Interviewer: The starting design is a 74-residue minibinder against an OmpA-like domain-containing protein from Bacteroidota.

Target sequence: MKEKKEFIDPYILEIKLKKIEVGGSVVLRNVFFDTGSYELLPESKSELKRLIDFLINNKTLTIELEGHTDNVGSEEMNLNLSEMRAEAVYKYCVSKGIEESRMIFKGYGYSQPIASNDTPEGRALNRRTEFKITRK

Starting binder sequence: MEEYVRALVKRAKELGIEEEDLRIAIPLFKLFVKKRGKEVESMTDEEAVEEFLKGMEGELKERARRRRERRARQ

A model of the two together, with the target as the first chain:
Amino acid sequence: MKEKKEFIDPYILEIKLKKIEVGGSVVLRNVFFDTGSYELLPESKSELKRLIDFLINNKTLTIELEGHTDNVGSEEMNLNLSEMRAEAVYKYCVSKGIEESRMIFKGYGYSQPIASNDTPEGRALNRRTEFKITRK
Amino acid sequence: MEEYVRALVKRAKELGIEEEDLRIAIPLFKLFVKKRGKEVESMTDEEAVEEFLKGMEGELKERARRRRERRARQ
């Protein structure tokens, strides 16, 4: 039983307990964007610190930062928005010392939902960033 | 500022789009134009602005709704 795990990110814990695998995507659950925005909210910084520490402790890894949206707006707009969301995470990591050559970024628009777009709660879950390990 | 960006700003003001939304929209519009400019150069600035804003309409409406909800809680 896990007690007092406020702000504990279960996916970071899962990564430490499992083998790191090329091709697996990990949701950055606490990287937040307002609707229609690609600006990182202040609450995202602790999650991004965990990603940065992971990359520092695993210096041979390269990743793809992957942006996603809900289904509000056109497909084209959401491809662009998701790319800018992934880029915002990328630029933040670079600003904290991660080599540019270790990361690429890509937008997926709303093509890969993880929850229903019919509810505000589901749409908030779809407004997310993931990372995928592309090389060990 | 470049002419096509000025077309967006002018149109946004005519439509009453708030400054915080315009700040978000301008870089998205630049990316929209950049990606389309590689494939087709037949659009006028005004046509590009209208098409961009149509694609962003849902997001703009949702952002306005959320602002109203925040203000109602205050």
């Amino acid at each position: 039983m896990k007690e007092k795990k406020e702000f504990i990110d279960p996916y970071i814990l899962e990564i430490k307990l499992k083998k790191i695998e090329v091709g697996g995507s990990v949701v950055l659950r606490n990287v937040f964007f307002d609707t229609g925005s690609y600006e990182l909210l202040p609450e995202s910084k602790s999650e991004l610190k965990r990603l940065i520490d992971f990359l520092i402790n695993n210096k041979t890894l390269t990743i793809e930062l992957e942006g996603h949206t809900d289904n509000v707006g056109s497909e084209e707009m959401n491809l662009n928005l998701s790319e800018m969301r992934a880029e915002a995470v990328y630029k933040y990591c670079v600003s904290k010392g991660i080599e540019e050559s270790r990361m690429i970024f890509k937008g997926y628009g709303y093509s890969q939902p993880i929850a229903s777009n019919d509810t505000p709660e589901g749409r908030a879950l779809n407004r997310r960033t993931e990372f995928k390990i592309t090389r060990k | 500022m470049e002419e096509y960006v000025r077309a967006l700003v002018k149109r946004a003001k005519e439509l009453g789009i708030e400054e915080e939304d315009l700040r978000i929209a301008i870089p998205l519009f630049k990316l929209f134009v950049k990606k389309r400019g590689k494939e087709v150069e037949s659009m006028t600035d005004e046509e590009a602005v209208e098409e961009f804003l149509k694609g962003m309409e849902g997001e703009l409406k949702e952002r306005a709704r959320r602002r109203r909800e925040r203000r109602a809680r205050q």

How does it sit?

Designer: Every structure and outcome here is a computed prediction, not a measurement. The binder's helix 2 lays Ile24, Pro27, Leu28, Leu31 and Phe32 across a target surface that includes the loop residue Tyr38 and the helical Asn80, Leu81 and Met84. Binder Arg23, Lys35 and Arg36 form salt bridges with target Glu39, Glu83 and Glu76, respectively. From helix 4, Glu59, Glu62, Arg63 and Arg66 meet the target loop spanning Asp34 to Gly36.

Interviewer: What happens in the first round, with R23Q and K35P?

Designer: The variant ranks far worse than the start, our incumbent, and has no reliable pose. Both mutations remove charges that pair with target glutamates, and proline may also distort helix 2. Either could be responsible.

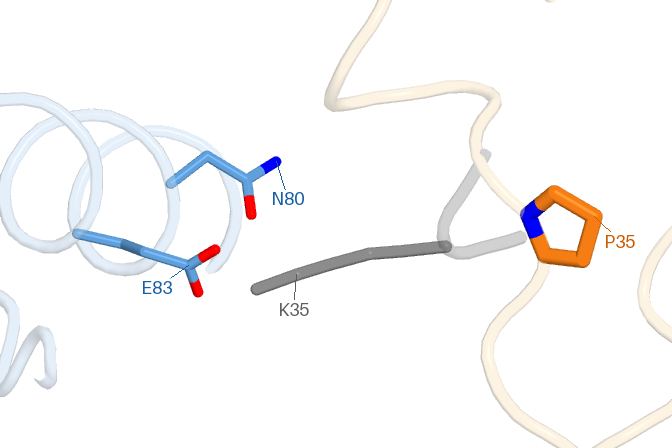
K35P overlaid on the earlier pose near Asn80 and Glu83, with the old side chain gray, the new one orange and target residues blue. Here and below, any dashes link polar atoms that lie close in one sampled model; the discussion ignores those that don't recur across predictions.

Interviewer: And I24R with R66K?

Designer: Far worse, with no dependable placement. Arginine puts a long, charged chain where binder Ile24 rests against target Ser37, Tyr38 and Glu39, while lysine may not reproduce Arg66's salt bridge to target Asp34.

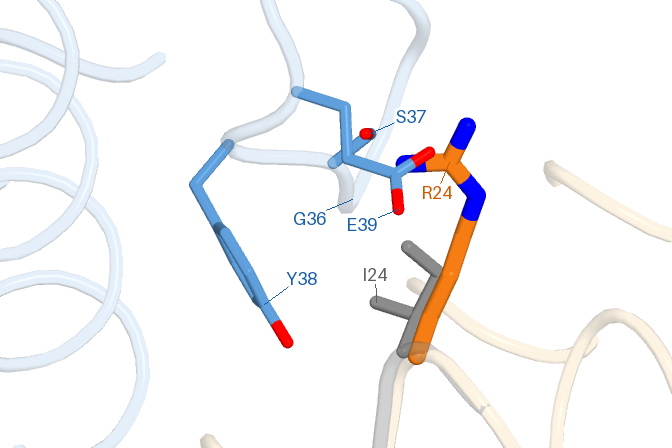
I24R overlaid on the earlier pose beside target Ser37, Tyr38 and Glu39.

Interviewer: What about R23E and G58K?

Designer: That pair also ranks far worse, leaving the pose uncertain. Binder Gly58 has no steady contact to lose, whereas Glu23 would face target Glu39 with a like charge. Repulsion is plausible, though not isolated.

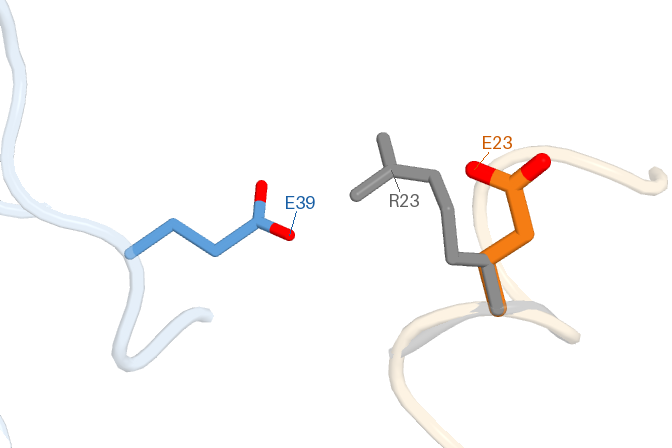
R23E overlaid on the earlier pose near target Glu39.

Interviewer: How does I24H do alone?

Designer: It ranks far below the incumbent, without a convincing pose. Histidine's flat, polar ring probably fits the target loop less well than isoleucine's branched hydrocarbon.

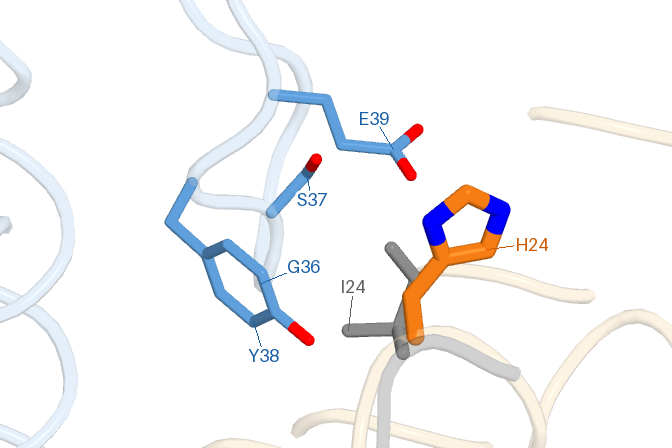
I24H overlaid on the earlier pose along target Gly36 to Glu39.

Interviewer: Next come L28R and E59Y.

Designer: They rank far worse, and no clear binding mode emerges. Binder Leu28 nestles among target Tyr38, Asn80, Leu81 and Met84, an awkward place to bury a charge. Tyrosine also replaces Glu59's hydrogen-bonding carboxylate beside target Thr35 and Gly36, so the cause is ambiguous.

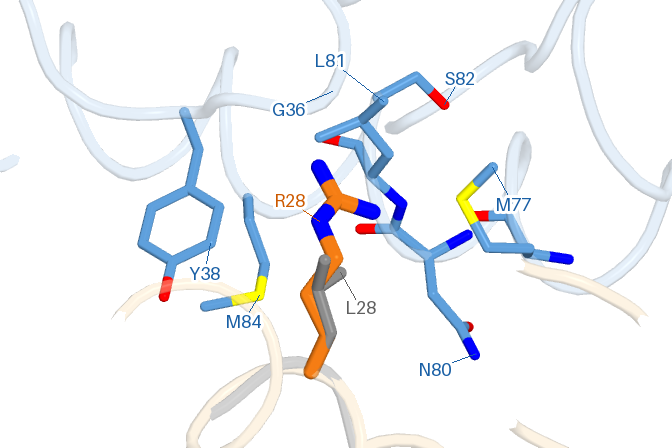
L28R overlaid on the earlier pose among target Tyr38, Asn80, Leu81 and Met84.

Interviewer: K35N with E62Q?

Designer: Again far worse, with an unsettled pose. Neutral asparagine cannot keep the salt bridge to target Glu83, although altering binder Glu62, which leans on target Thr35, may matter too.

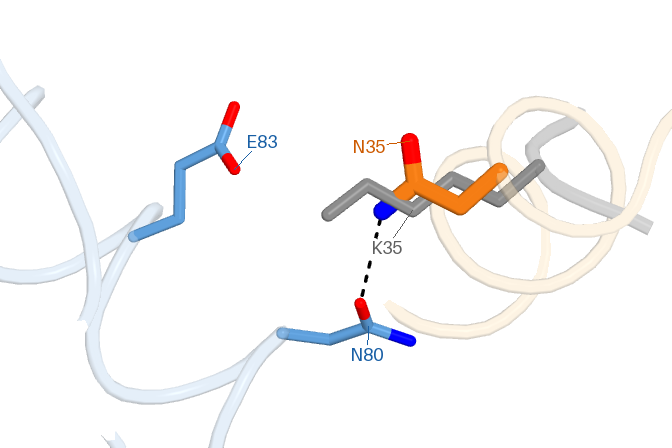
K35N near target Asn80 and Glu83.

Interviewer: What does R23K do?

Designer: It ranks far worse, and the placement becomes unreliable. Positive charge alone seems insufficient here. Arginine's longer reach and forked tip may be what engages target Glu39.

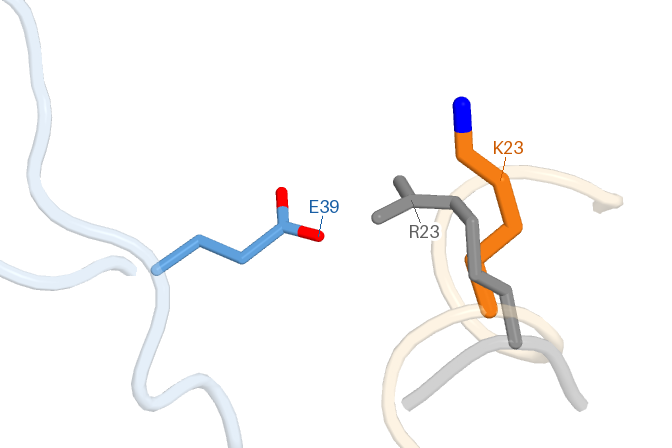
R23K near target Glu39.

Interviewer: And P27L with G58W?

Designer: The ranking is far worse, with no trustworthy pose. Leucine may disturb the fit of binder Pro27 against target Tyr38 and Met84, or tryptophan may be too large at position 58.

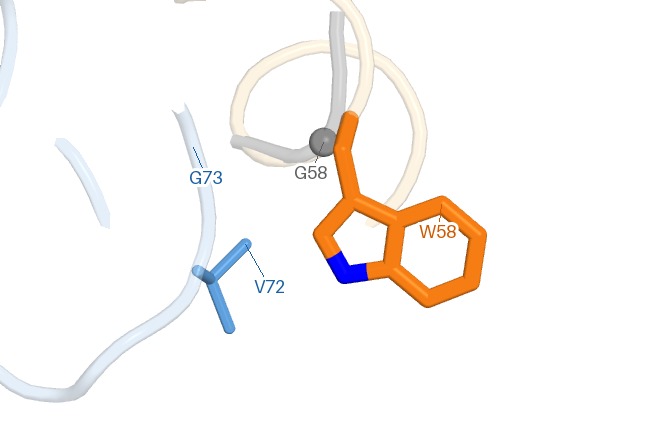
G58W overlaid on the earlier pose near target Val72 and Gly73.

Interviewer: How about I24V?

Designer: This ranks far worse too, again without a firm pose. Valine is just one carbon smaller, so this design appears to depend closely on isoleucine's fit against the target loop.

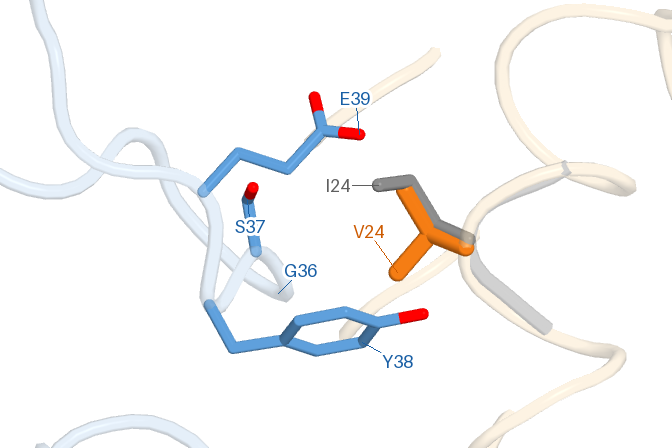
I24V overlaid on the earlier pose beside target Ser37, Tyr38 and Glu39.

Interviewer: What comes of E19P and E59F?

Designer: The pair ranks better and becomes the incumbent. Binder position 19 has no steady contact before or after. Phe59 gives up glutamate's hydrogen bonds but lies against target Gly36, Val72, Gly73, Met77, Asn78 and Leu81, and it removes a negative charge near target Asp70. Binder Phe32 now touches target Met77, while Arg66 loses its salt bridge. The ring's packing is the likely benefit, though proline could contribute.

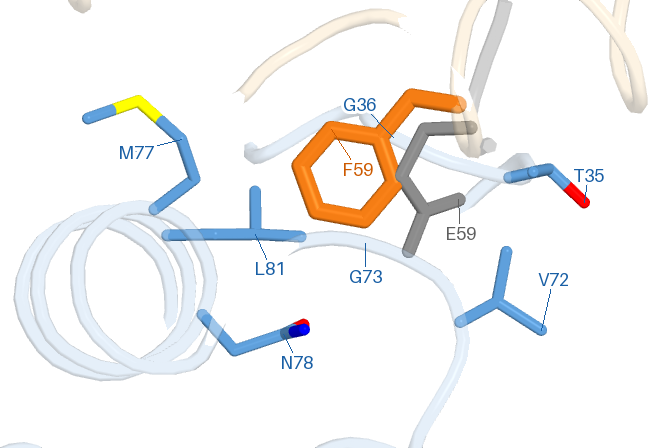
E59F among target Gly36, Val72, Gly73, Met77, Asn78 and Leu81.

Interviewer: On that background, L31T and E62H?

Designer: They rank far worse, and the pose is in doubt. Threonine is shorter and more polar than Leu31, so it may cover target Asn80 and Met84 poorly. Histidine also changes the surface meeting target Thr35.

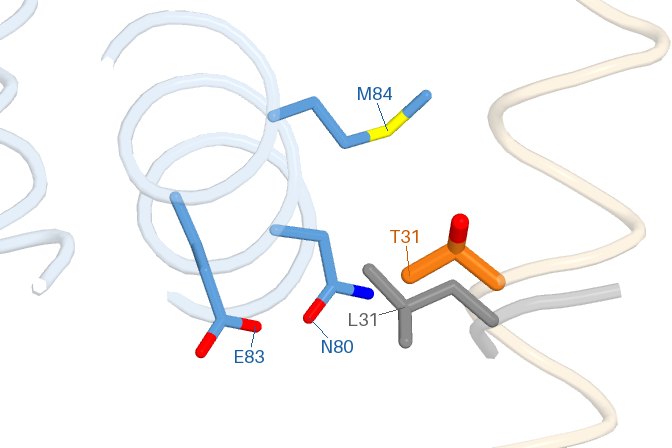
L31T near target Asn80, Glu83 and Met84.

Interviewer: And L31R with R63Y?

Designer: That ranks worse. Binder Arg31 keeps leucine's packing partners and adds salt bridges to target Glu83 and Glu87. Tyr63 shifts the packing and backbone hydrogen bond from target Thr35 to Gly36. Meanwhile, binder Ile24 loses touch with target Ser37, and Leu28 with Asn80. The added charge pairs may not repay those disturbances.

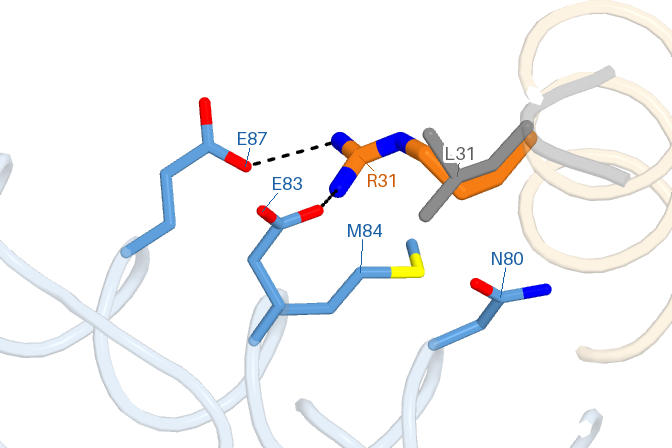
L31R near target Asn80, Glu83, Met84 and Glu87.

Interviewer: What about L28Q and K35R?

Designer: Together they rank better, and both carry forward. Binder Gln28 gives up leucine's contact with target Asn80 and Leu81, but stays against Tyr38 and Met84 and hydrogen-bonds to Gly36's backbone. Arg35 retains the salt bridge to target Glu83 and adds a hydrogen bond to Asn80. These bonds may outweigh binder Ile24's lost contacts with target Tyr38 and Glu39, but neither mutation can be credited alone.

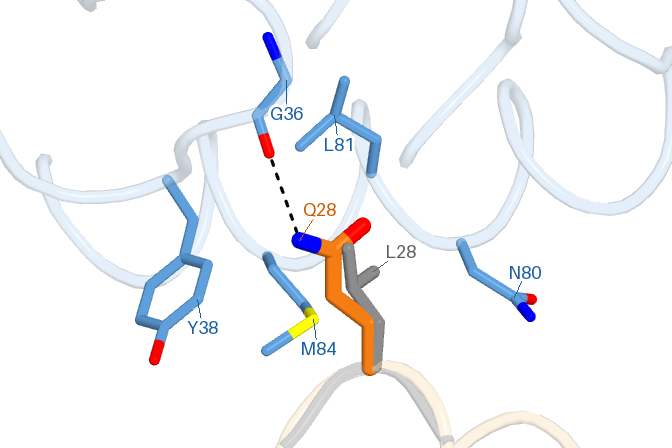
L28Q among target Gly36, Tyr38, Asn80, Leu81 and Met84.

Interviewer: Then L31M and F59L?

Designer: The variant ranks worse than the new incumbent. Binder Met31 has the same partners as leucine, but Leu59 touches only target Gly36, losing the ring's reach to Leu81. Binder Gly55 gains a backbone hydrogen bond with target Ser74, while Arg66 nears the like-charged target Arg127. Reduced packing at 59 is a plausible cause.

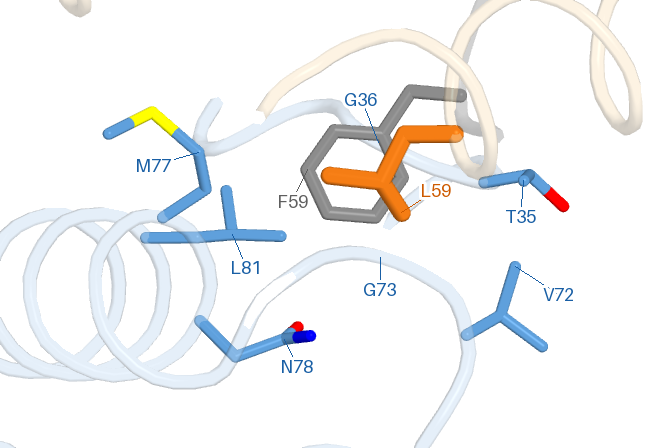
F59L near target Gly36, Met77 and Leu81.

Interviewer: How does R36Q fare?

Designer: On its own it ranks far worse, with no secure pose. Glutamine cannot form a salt bridge with target Glu76, which suggests that pairing helps anchor helix 2.

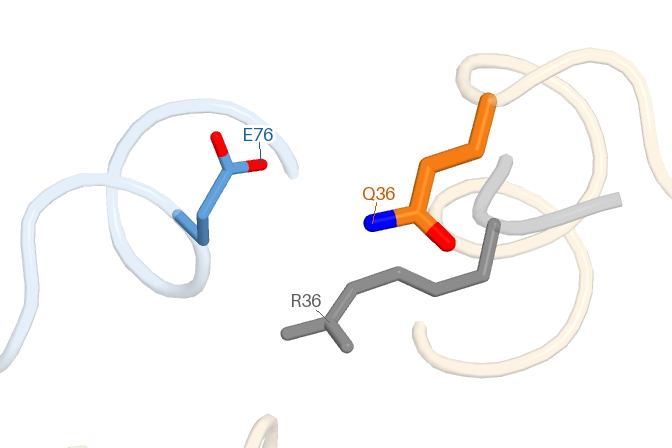
R36Q near target Glu76.

Interviewer: And P27F?

Designer: It too ranks far worse, and cannot be placed reliably. Binder Pro27 sits against target Tyr38. A bulky ring may crowd that spot, and removing proline may reshape the helix.

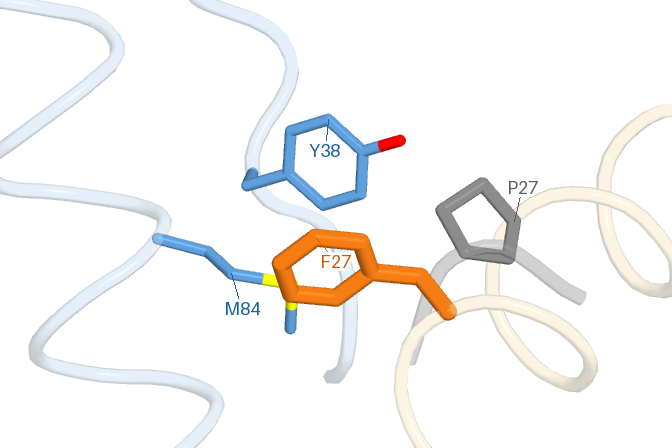
P27F beside target Tyr38 and Met84.

Interviewer: What does G58Y do?

Designer: It ranks better and takes over as incumbent. Where glycine makes no steady contact, tyrosine packs against target Val72 and Gly73, probably helping by extending the interface. Lysine and tryptophan at this position came with other mutations, so their own effects remain unknown.

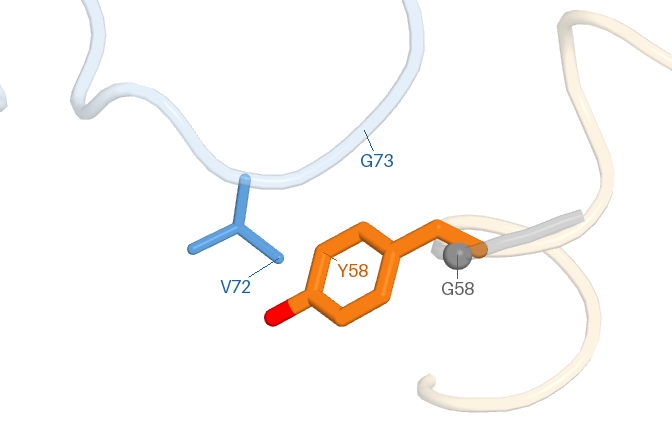
G58Y beside target Val72 and Gly73.

Interviewer: And G55S with E62P?

Designer: Those rank far worse, without a credible pose. Binder Gly55 only grazes target Ser74 and Met77, yet there may be little room for serine. Proline could bend helix 4 where Glu62 meets target Thr35.

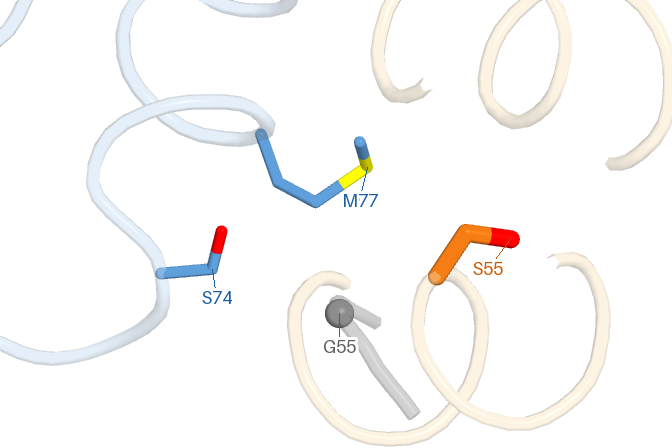
G55S overlaid on the earlier pose near target Ser74 and Met77.

Interviewer: Which design comes out best overall?

Designer: The one carrying E19P, L28Q, K35R, G58Y and E59F. It ranks far better than the start, with a confidently predicted interface.

Final binder sequence: MEEYVRALVKRAKELGIEPEDLRIAIPQFKLFVKRRGKEVESMTDEEAVEEFLKGMEYFLKERARRRRERRARQ

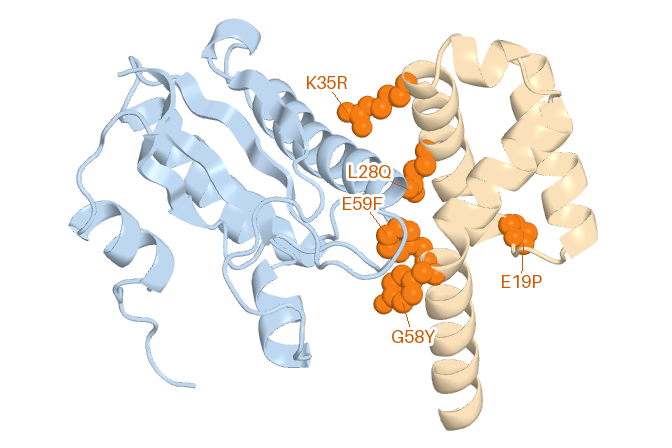
The final complex, with the target pale blue, the binder pale orange and side chains that differ from the start as orange spheres.

Interviewer: So what does this target want from a binder?

Designer: The predictions favor arginines at binder positions 23, 35 and 36, facing target Glu39, Glu83 and Glu76. Between them, they favor Ile24 and Pro27 against the target loop, Leu31 over Asn80 and Met84, and a glutamine at 28 that reaches Gly36's backbone. On helix 4, they favor aromatic rings at 58, covering target Val72 and Gly73, and at 59, against Gly36, Met77 and Leu81. Binder Phe32, Phe52 and Met56 also surround Met77, while Glu62, Arg63 and Arg66 hold Thr35.

The clearest things to avoid are lysine at 23, histidine or valine at 24, phenylalanine at 27 and neutralizing position 36. Proline at 35 or 62 and a smaller side chain at 59 also look unfavorable, though that evidence comes only from paired mutations.